# Side-chain replacements in a nanobody against a sulfurtransferase

The starting design was a nanobody modelled against a sulfurtransferase from Callorhinchus milii, or possibly one domain of it. All structures and outcomes here came from computation, not measurement, and real binding may differ.

Target sequence: MFRAVSRSVSLWRALRWVSAAQRESRASRVPIFVTHHATYRILTAPPMHTISYEELKELLESHVLLIDVREKSEIEEDGQICGSVNIPLRDLENSLKMDPDTFLEKYKVKMPSTKDKIVFSCLGGVRSKAALDTALLAGYSKALHFPGGWEEWVKEESEKKS

Starting nanobody: QVQLQESGGGLVQPGGSLRLSCAASGFTFSSINMRWYRQAPGEEREFVAFINYSGAITNYADSVKGRFTISRDNGKNTLYLQMNSLKPEDTAVYFCVAGRFGEPKSWGQGTQVTVSS

Backbone model:
Amino acid sequence: MFRAVSRSVSLWRALRWVSAAQRESRASRVPIFVTHHATYRILTAPPMHTISYEELKELLESHVLLIDVREKSEIEEDGQICGSVNIPLRDLENSLKMDPDTFLEKYKVKMPSTKDKIVFSCLGGVRSKAALDTALLAGYSKALHFPGGWEEWVKEESEKKS
Amino acid sequence: QVQLQESGGGLVQPGGSLRLSCAASGFTFSSINMRWYRQAPGEEREFVAFINYSGAITNYADSVKGRFTISRDNGKNTLYLQMNSLKPEDTAVYFCVAGRFGEPKSWGQGTQVTVSS
């Protein structure tokens, strides 16, 4: 893909993390054209599954489900974005296959349908990109990730202090 | 070389208050997140409170929420913990801890707090 963007976590690392699905589909039949433009350049139009801090704030006001894939100890010690639900990355695939009543009992929120928009976050974007890919493979086609993670959230909220 | 020196511990009766201080040197204090941990005899170290580099974001262990307040003065390179409504189970050595998210942390030597009637 591209580099575009921000400095955030390096996206090329994501490639290393292959696992399976590597075969990127090529969204397969997605016309290349579509992936590009909508505007063009050497690289990236913003990826359609990535959101900024400001976009996340707007989505949270409309009650999007935000899943933080950090470990529980990170949440307990460092804090979390208000309203987010903690599902560590290692548990995510199983959690997305859970029976809805069990999900509700465990996480205290309704299990999302595969047509719902859901957002993933972690500390700095690496785990949340992995979470995004897991969710896409599981059929959550509107899944998004906030690559800045807890680190960016804390920085932005600190700068708004008043 | 990071140096963290806690002070302000002591003996206090249940219901009392203490204010701990941690003087920091050897690093840019205003760019580093800070935490308090505690360790009671025979137990593992336990998280108490977190404050980010600017002071705008804080977090507390459930056992101290509402009773303890973490704060920092970046002009004096000092971290504080105000401890109110102290209980015997707050008896522990309290440690000042510095570190960025995801990186190794530096620990102070600790200061003893004893809550006993």
């Amino acid at each position: 893909m591209f580099r575009a963007v921000s400095r955030s976590v390096s996206l090329w690392r994501a490639l290393r993390w292959v696992s399976a699905a590597q075969r990127e589909s090529r969204a397969s039949r997605v016309p290349i054209f579509v992936t590009h433009h909508a505007t063009y350049r050497i690289l990236t139009a913003p990826p359609m599954h990535t959101i900024s801090y400001e976009e996340l704030k707007e989505l949270l006001e409309s009650h999007v489900l935000l899943i933080d894939v950090r470990e529980k100890s990170e949440i307990e010690e460092d804090g979390q974005i208000c309203g987010s639900v903690n599902i560590p990355l290692r548990d995510l695939e199983n959690s997305l296959k859970m029976d809805p009543d069990t999900f509700l009992e465990k996480y205290k929120v309704k299990m999302p349908s595969t047509k719902d928009k859901i957002v993933f976050s972690c500390l700095g974007g690496v785990r949340s990109k992995a979470a995004l890919d897991t969710a896409l493979l599981a059929g959550y086609s509107k899944a998004l990730h906030f690559p800045g993670g807890w680190e960016e959230w804390v920085k932005e909220e600190s700068e708004k202090k008043s | 070389q990071v140096q963290l020196q806690e002070s302000g511990g002591g003996l206090v009766q249940p219901g009392g208050s203490l204010r701990l201080s941690c003087a920091a040197s050897g690093f840019t204090f205003s760019s580093i997140n800070m935490r308090w941990y505690r360790q009671a005899p025979g137990e593992e170290r336990e998280f108490v409170a977190f404050i980010n580099y600017s002071g705008a974001i804080t977090n507390y262990a459930d056992s101290v929420k509402g009773r303890f307040t973490i704060s920092r003065d970046n002009g004096k390179n000092t971290l504080y913990l105000q401890m109110n409504s102290l209980k015997p189970e707050d008896t522990a050595v309290y440690f000042c801890v510095a570190g960025r998210f995801g990186e190794p942390k530096s620990w102070g030597q600790g200061t003893q707090v004893t809550v006993s009637s």

Numbering runs sequentially along each chain, not by an antibody scheme. The binder's Arg35 in CDR1 formed a salt bridge with target Asp78, while framework Tyr37 hydrogen-bonded to target Glu77 and Phe47 rested against it. CDR2 lay along the target helix carrying Val154 and Ser158, and Phe101 in CDR3 touched target Asp78, Leu123, Trp150 and Val154.

## CDR2 and the acidic patch

Predicted binding deteriorated after Asn59→Met. This CDR2 asparagine had hydrogen-bonded to the backbone of target Glu76 and lain against Asp78 and Gly79. The variant had no reliable pose, plausibly because methionine lacks the amide needed for that bond.

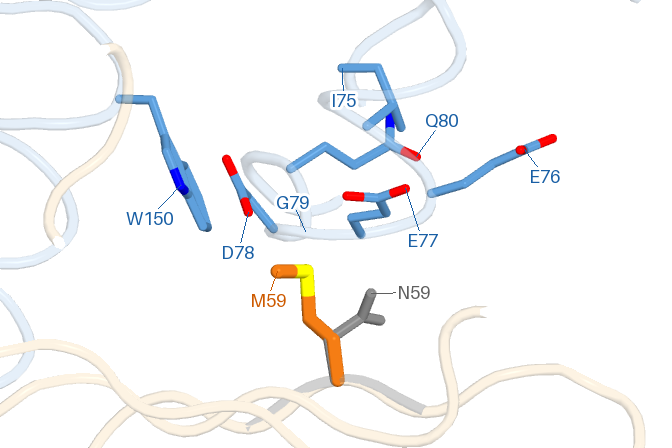
Asn59→Met overlaid on the earlier pose near target Glu76, Asp78 and Gly79, with the old side chain gray, the new one orange and target residues blue. Here and below, any dashes link polar atoms that lie close in one sampled model; the text follows the consensus of the predictions, so the two can differ.

For Phe50→Val, the computed verdict was a badly impaired binder. Phe50, also in CDR2, had only grazed target Glu77 and Asp78, yet with valine the complex could not be placed confidently. Such light contacts did not explain the loss, and the starting design stayed.

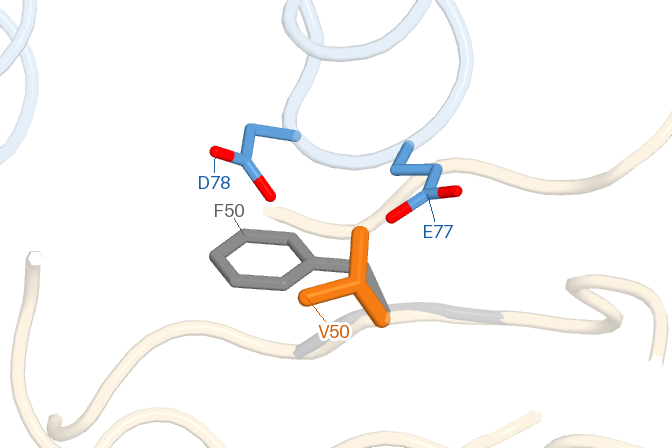
Phe50→Val overlaid on the earlier pose beside target Glu77 and Asp78.

Combining Asn33→Glu, Phe50→Val and Asn52→Phe brought a large increase in predicted binding, and this became the working design. Asn52 had touched target Val154 and hydrogen-bonded to Ser158; Phe52 instead lay against Asp78, Trp150 and Val154, a largely hydrophobic spot suited to a ring. Val50 still just brushed the target, and Glu33 in CDR1 came near the like charge of Asp78.

The pose shifted: binder Arg35 gained a salt bridge to Glu77, Ser54 bonded to the Ser158 backbone and Ile57 reached Glu157, while Ala56 left Ser158 and Phe101 left Asp78 and Leu123. No single replacement could take the credit, but the effect of Val50 evidently depended on its company.

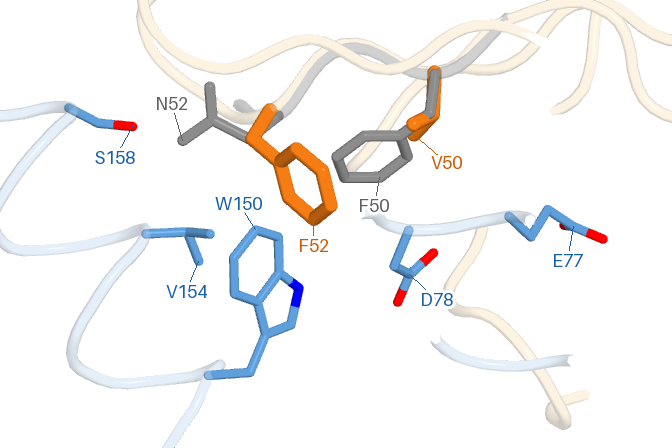
Asn52→Phe and Phe50→Val near target Glu77, Asp78, Trp150 and Val154, with the old binder overlaid on the new pose.

## CDR2, CDR3 and the edges of the site

With Ala56→Lys, Ala98→Ser and Arg100→Leu, modelled binding fell far below the working design. In CDR2, Lys56 traded contact with target Lys161 for a hydrogen bond to the Lys160 backbone. In CDR3, Ser98 lost a faint touch on target Ala4, and Leu100 gave up the salt bridge to Glu151. The binder moved, losing its Ser54 bond to Ser158 and its Ile57 contact with Trp150. Either the missing bridge or a positive charge placed near target lysines might have hurt.

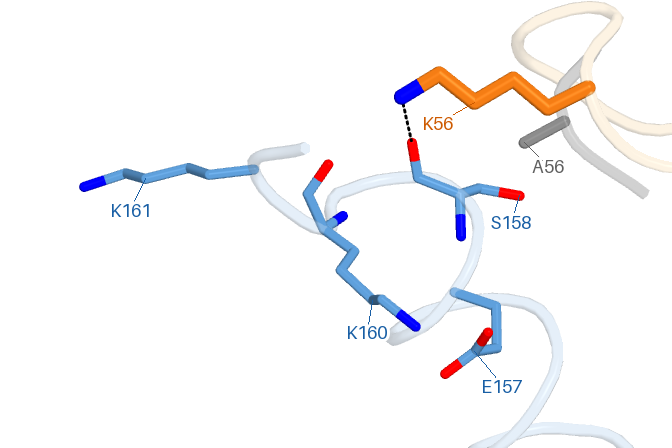
Ala56→Lys beside target Glu157, Ser158, Lys160 and Lys161.

Given Phe52→Leu, Ser54→Thr and Glu103→Asn together, the binder's hold was expected to loosen greatly. No trustworthy pose emerged. Glu103 in CDR3 had made no lasting contact, so suspicion fell on the Phe52 packing and the Ser54 bond to target Ser158, though this variant could not separate them.

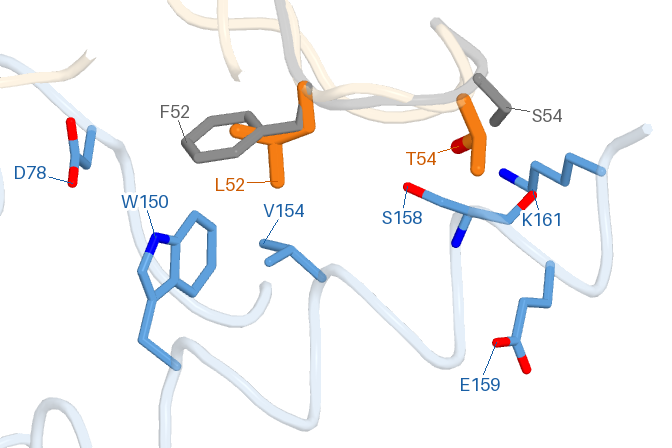
Phe52→Leu and Ser54→Thr overlaid on the earlier pose near target Asp78, Trp150, Val154 and Ser158.

After Gly102→Phe, the binder was predicted to bind more tightly, and the replacement was kept. The CDR3 glycine had made no stable contact, whereas the ring reached target Glu74 and Leu123 as the pose shifted. It probably helped by covering the leucine and the nonpolar stem of the glutamate.

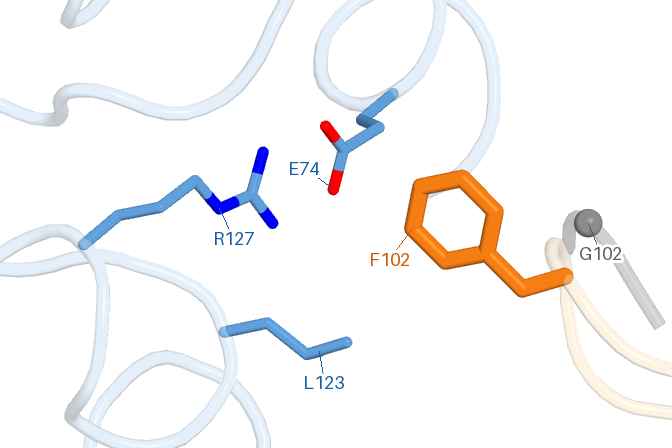
Gly102→Phe near target Glu74, Leu123 and Arg127.

## The pocket by Trp150

Modelled binding deteriorated sharply with Phe52→Leu alone, which yielded no dependable pose. This replacement was therefore enough to cause a loss like that of the earlier trio. Leucine is hydrophobic too, so the surface formed by target Asp78, Trp150 and Val154 seemed to prefer the breadth of a flat ring.

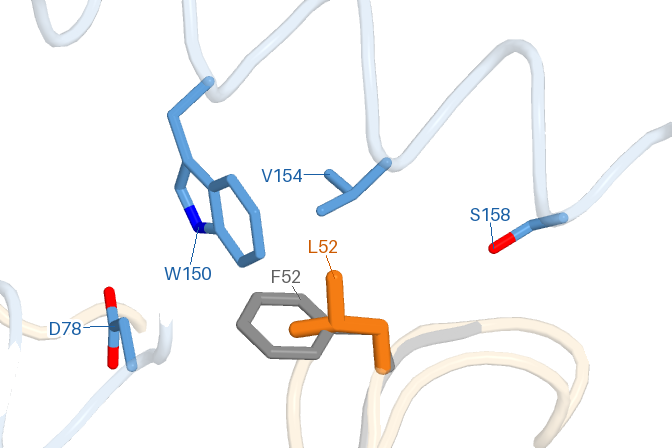
Phe52→Leu overlaid on the earlier pose among target Asp78, Trp150 and Val154.

The variant with Phe52→Tyr, Ala56→Leu and Phe102→Leu was predicted to be a roughly equivalent binder, and was not adopted. Tyr52 kept a ring against target Trp150 and Val154 and added hydrogen bonds to Asp78 and Trp150. Leu56 settled on Ser158, which alanine had only skimmed, while Leu102 lost the contacts with Glu74 and Leu123. Gains and losses may have cancelled.

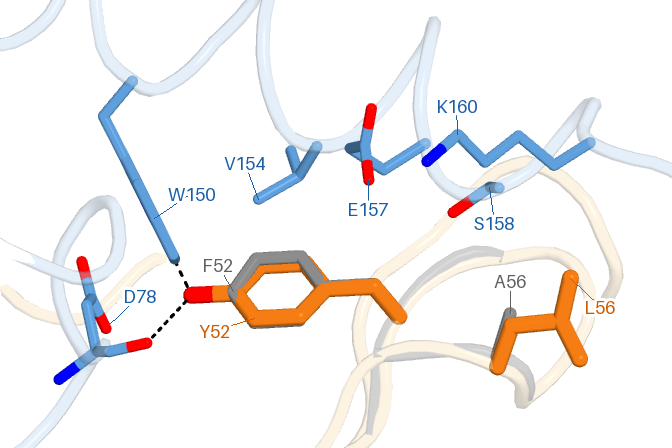
Phe52→Tyr and Ala56→Leu near target Asp78, Trp150, Val154 and Ser158, with the old binder overlaid on the new pose.

## CDR1

The computed change for Arg35→Glu was a large decrease in binding. Arginine had bridged target Glu77 and Asp78, and the variant could not be positioned reliably. Reversing the charge presumably turned that attraction into repulsion.

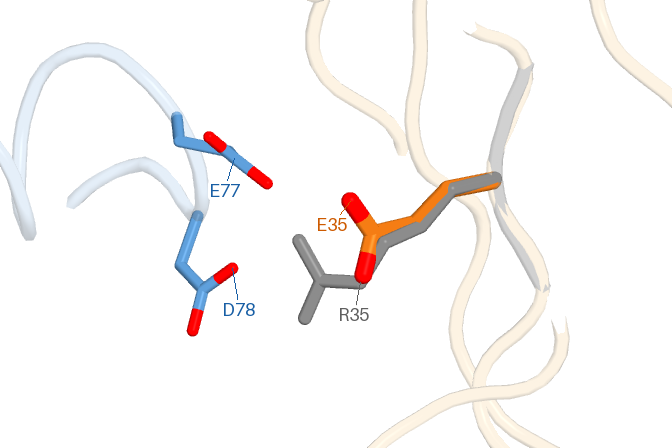
Arg35→Glu overlaid on the earlier pose facing target Glu77 and Asp78.

Ile32→Thr raised predicted binding above the working design and was carried forward. Neither side chain touched the target consistently, so the contacts offered no explanation.

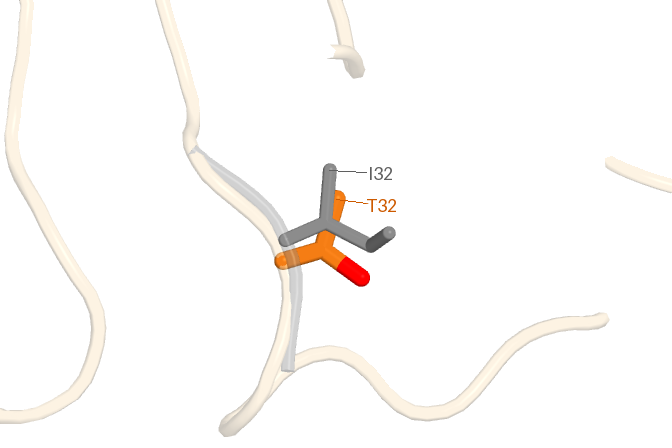
Ile32→Thr, with no target residue close enough to be drawn.

## Around CDR3 and along CDR2

With Ala56→Asn, Phe101→His and Phe102→Trp present, the binder's grip was expected to slacken considerably. Asn56 kept the contact with target Lys161 and added a hydrogen bond to the Glu157 backbone. But Phe101 had by then covered Ser73, Glu74 and Glu77, and histidine retained only Glu77; Trp102 kept Leu123 but lost Glu74. Binder Asn59 also slipped off Gly79. Thinner CDR3 packing was a plausible cause, though no replacement was isolated.

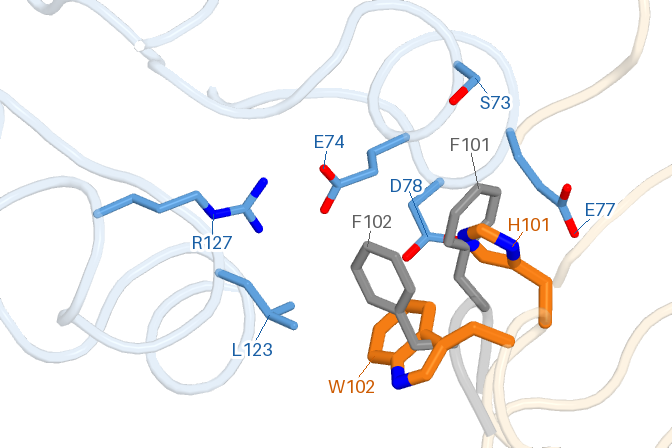
Phe101→His and Phe102→Trp near target Ser73, Glu74, Glu77 and Leu123.

After Ile57→Arg, the model suggested much looser binding, with no convincing pose. The CDR2 isoleucine had sat against target Trp150, Val154 and Glu157. Despite the acids nearby, a long charged side chain apparently could not substitute for that compact hydrophobic packing.

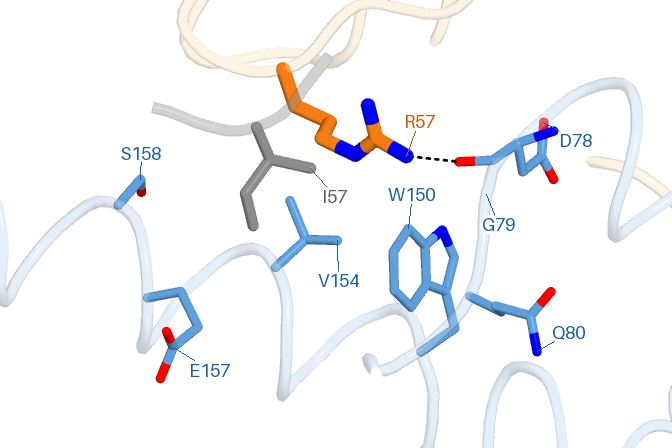
Ile57→Arg near target Trp150, Val154 and Glu157.

Predicted binding worsened greatly after Asn59→Leu, again without a secure pose. In the working design, Asn59 hydrogen-bonded to the backbones of target Glu76 and Glu77 and touched Asp78 and Gly79. Leucine is similar in size but nonpolar, which, together with the methionine result, pointed to the amide as the useful feature.

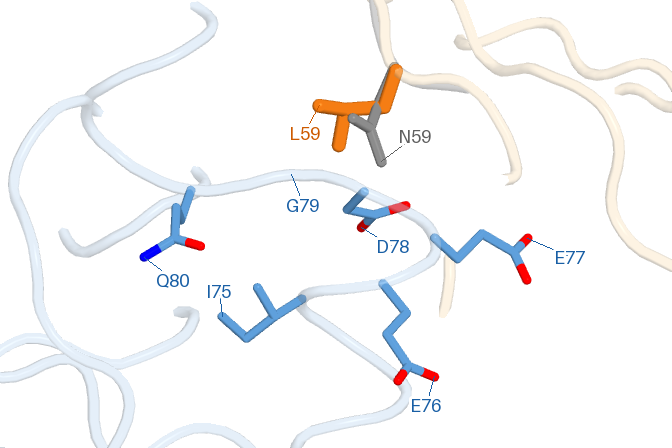
Asn59→Leu overlaid on the earlier pose beside target Glu76, Glu77, Asp78 and Gly79.

Val50→His was rated a far weaker binder in the prediction. Where valine had hardly touched the target, histidine hydrogen-bonded to the Glu77 backbone and pressed on Asp78. However, binder Phe52 lost Asp78, and Tyr53 lost Lys155 and Ser158. With a ring already at position 52, another at 50 may have disturbed the seating of CDR2.

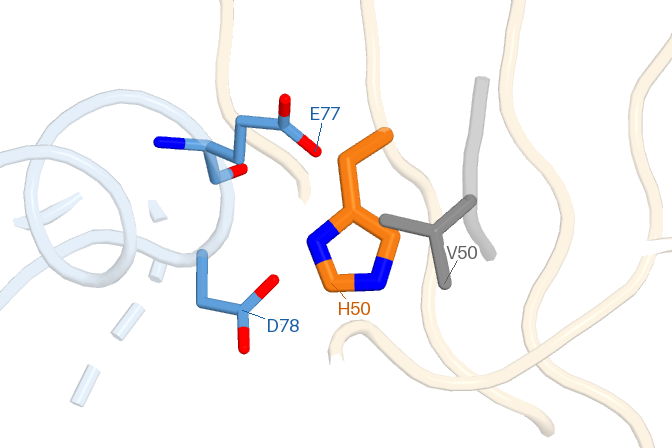
Val50→His beside target Glu77 and Asp78.

Tyr53→His produced a large drop in computed binding. The CDR2 tyrosine had stretched over target Val154, Lys155 and Ser158, whereas histidine reached only Val154. The smaller ring probably covered too little of the helix.

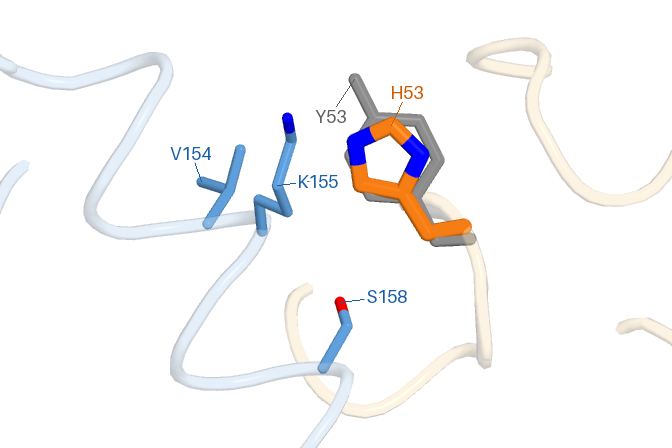
Tyr53→His against target Val154, Lys155 and Ser158.

## The whole interface

The best design overall carried Ile32→Thr, Asn33→Glu, Phe50→Val, Asn52→Phe and Gly102→Phe. It was predicted to bind far better than the start, with a confidently modelled interface.

Final nanobody: QVQLQESGGGLVQPGGSLRLSCAASGFTFSSTEMRWYRQAPGEEREFVAVIFYSGAITNYADSVKGRFTISRDNGKNTLYLQMNSLKPEDTAVYFCVAGRFFEPKSWGQGTQVTVSS

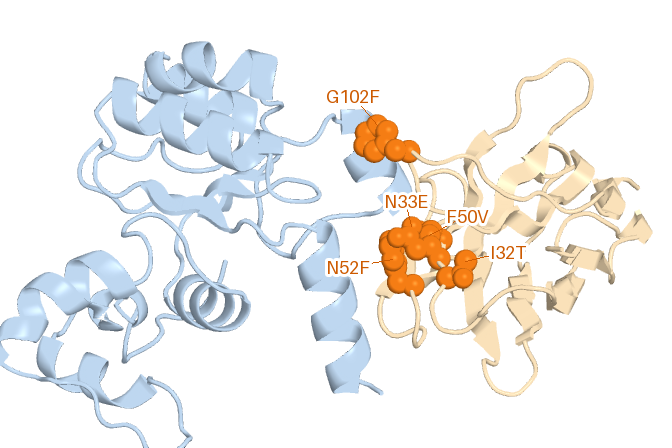
The whole final complex, with the target pale blue, the binder pale orange and side chains that differ from the start as orange spheres.

At target Glu77 and Asp78, the predictions favored a positive partner, binder Arg35, and an amide at position 59 to bond with the nearby backbone. Against Trp150 and Val154 they favored an aromatic ring at 52, hydrophobic Ile57 and the long reach of Tyr53. In CDR3, phenylalanine at 102 suited Glu74 and Leu123. Phe101 and the bridge from Arg100 to target Glu151 looked worth keeping, though they were only changed in combinations. Thr32 was favored for unclear reasons, and Val50 only alongside Glu33 and Phe52.

The predictions argued against an acid at binder position 35, methionine or leucine at 59, leucine at 52, arginine at 57, and histidine at 50 or 53. A new hydrogen bond was not enough when the surrounding packing was lost.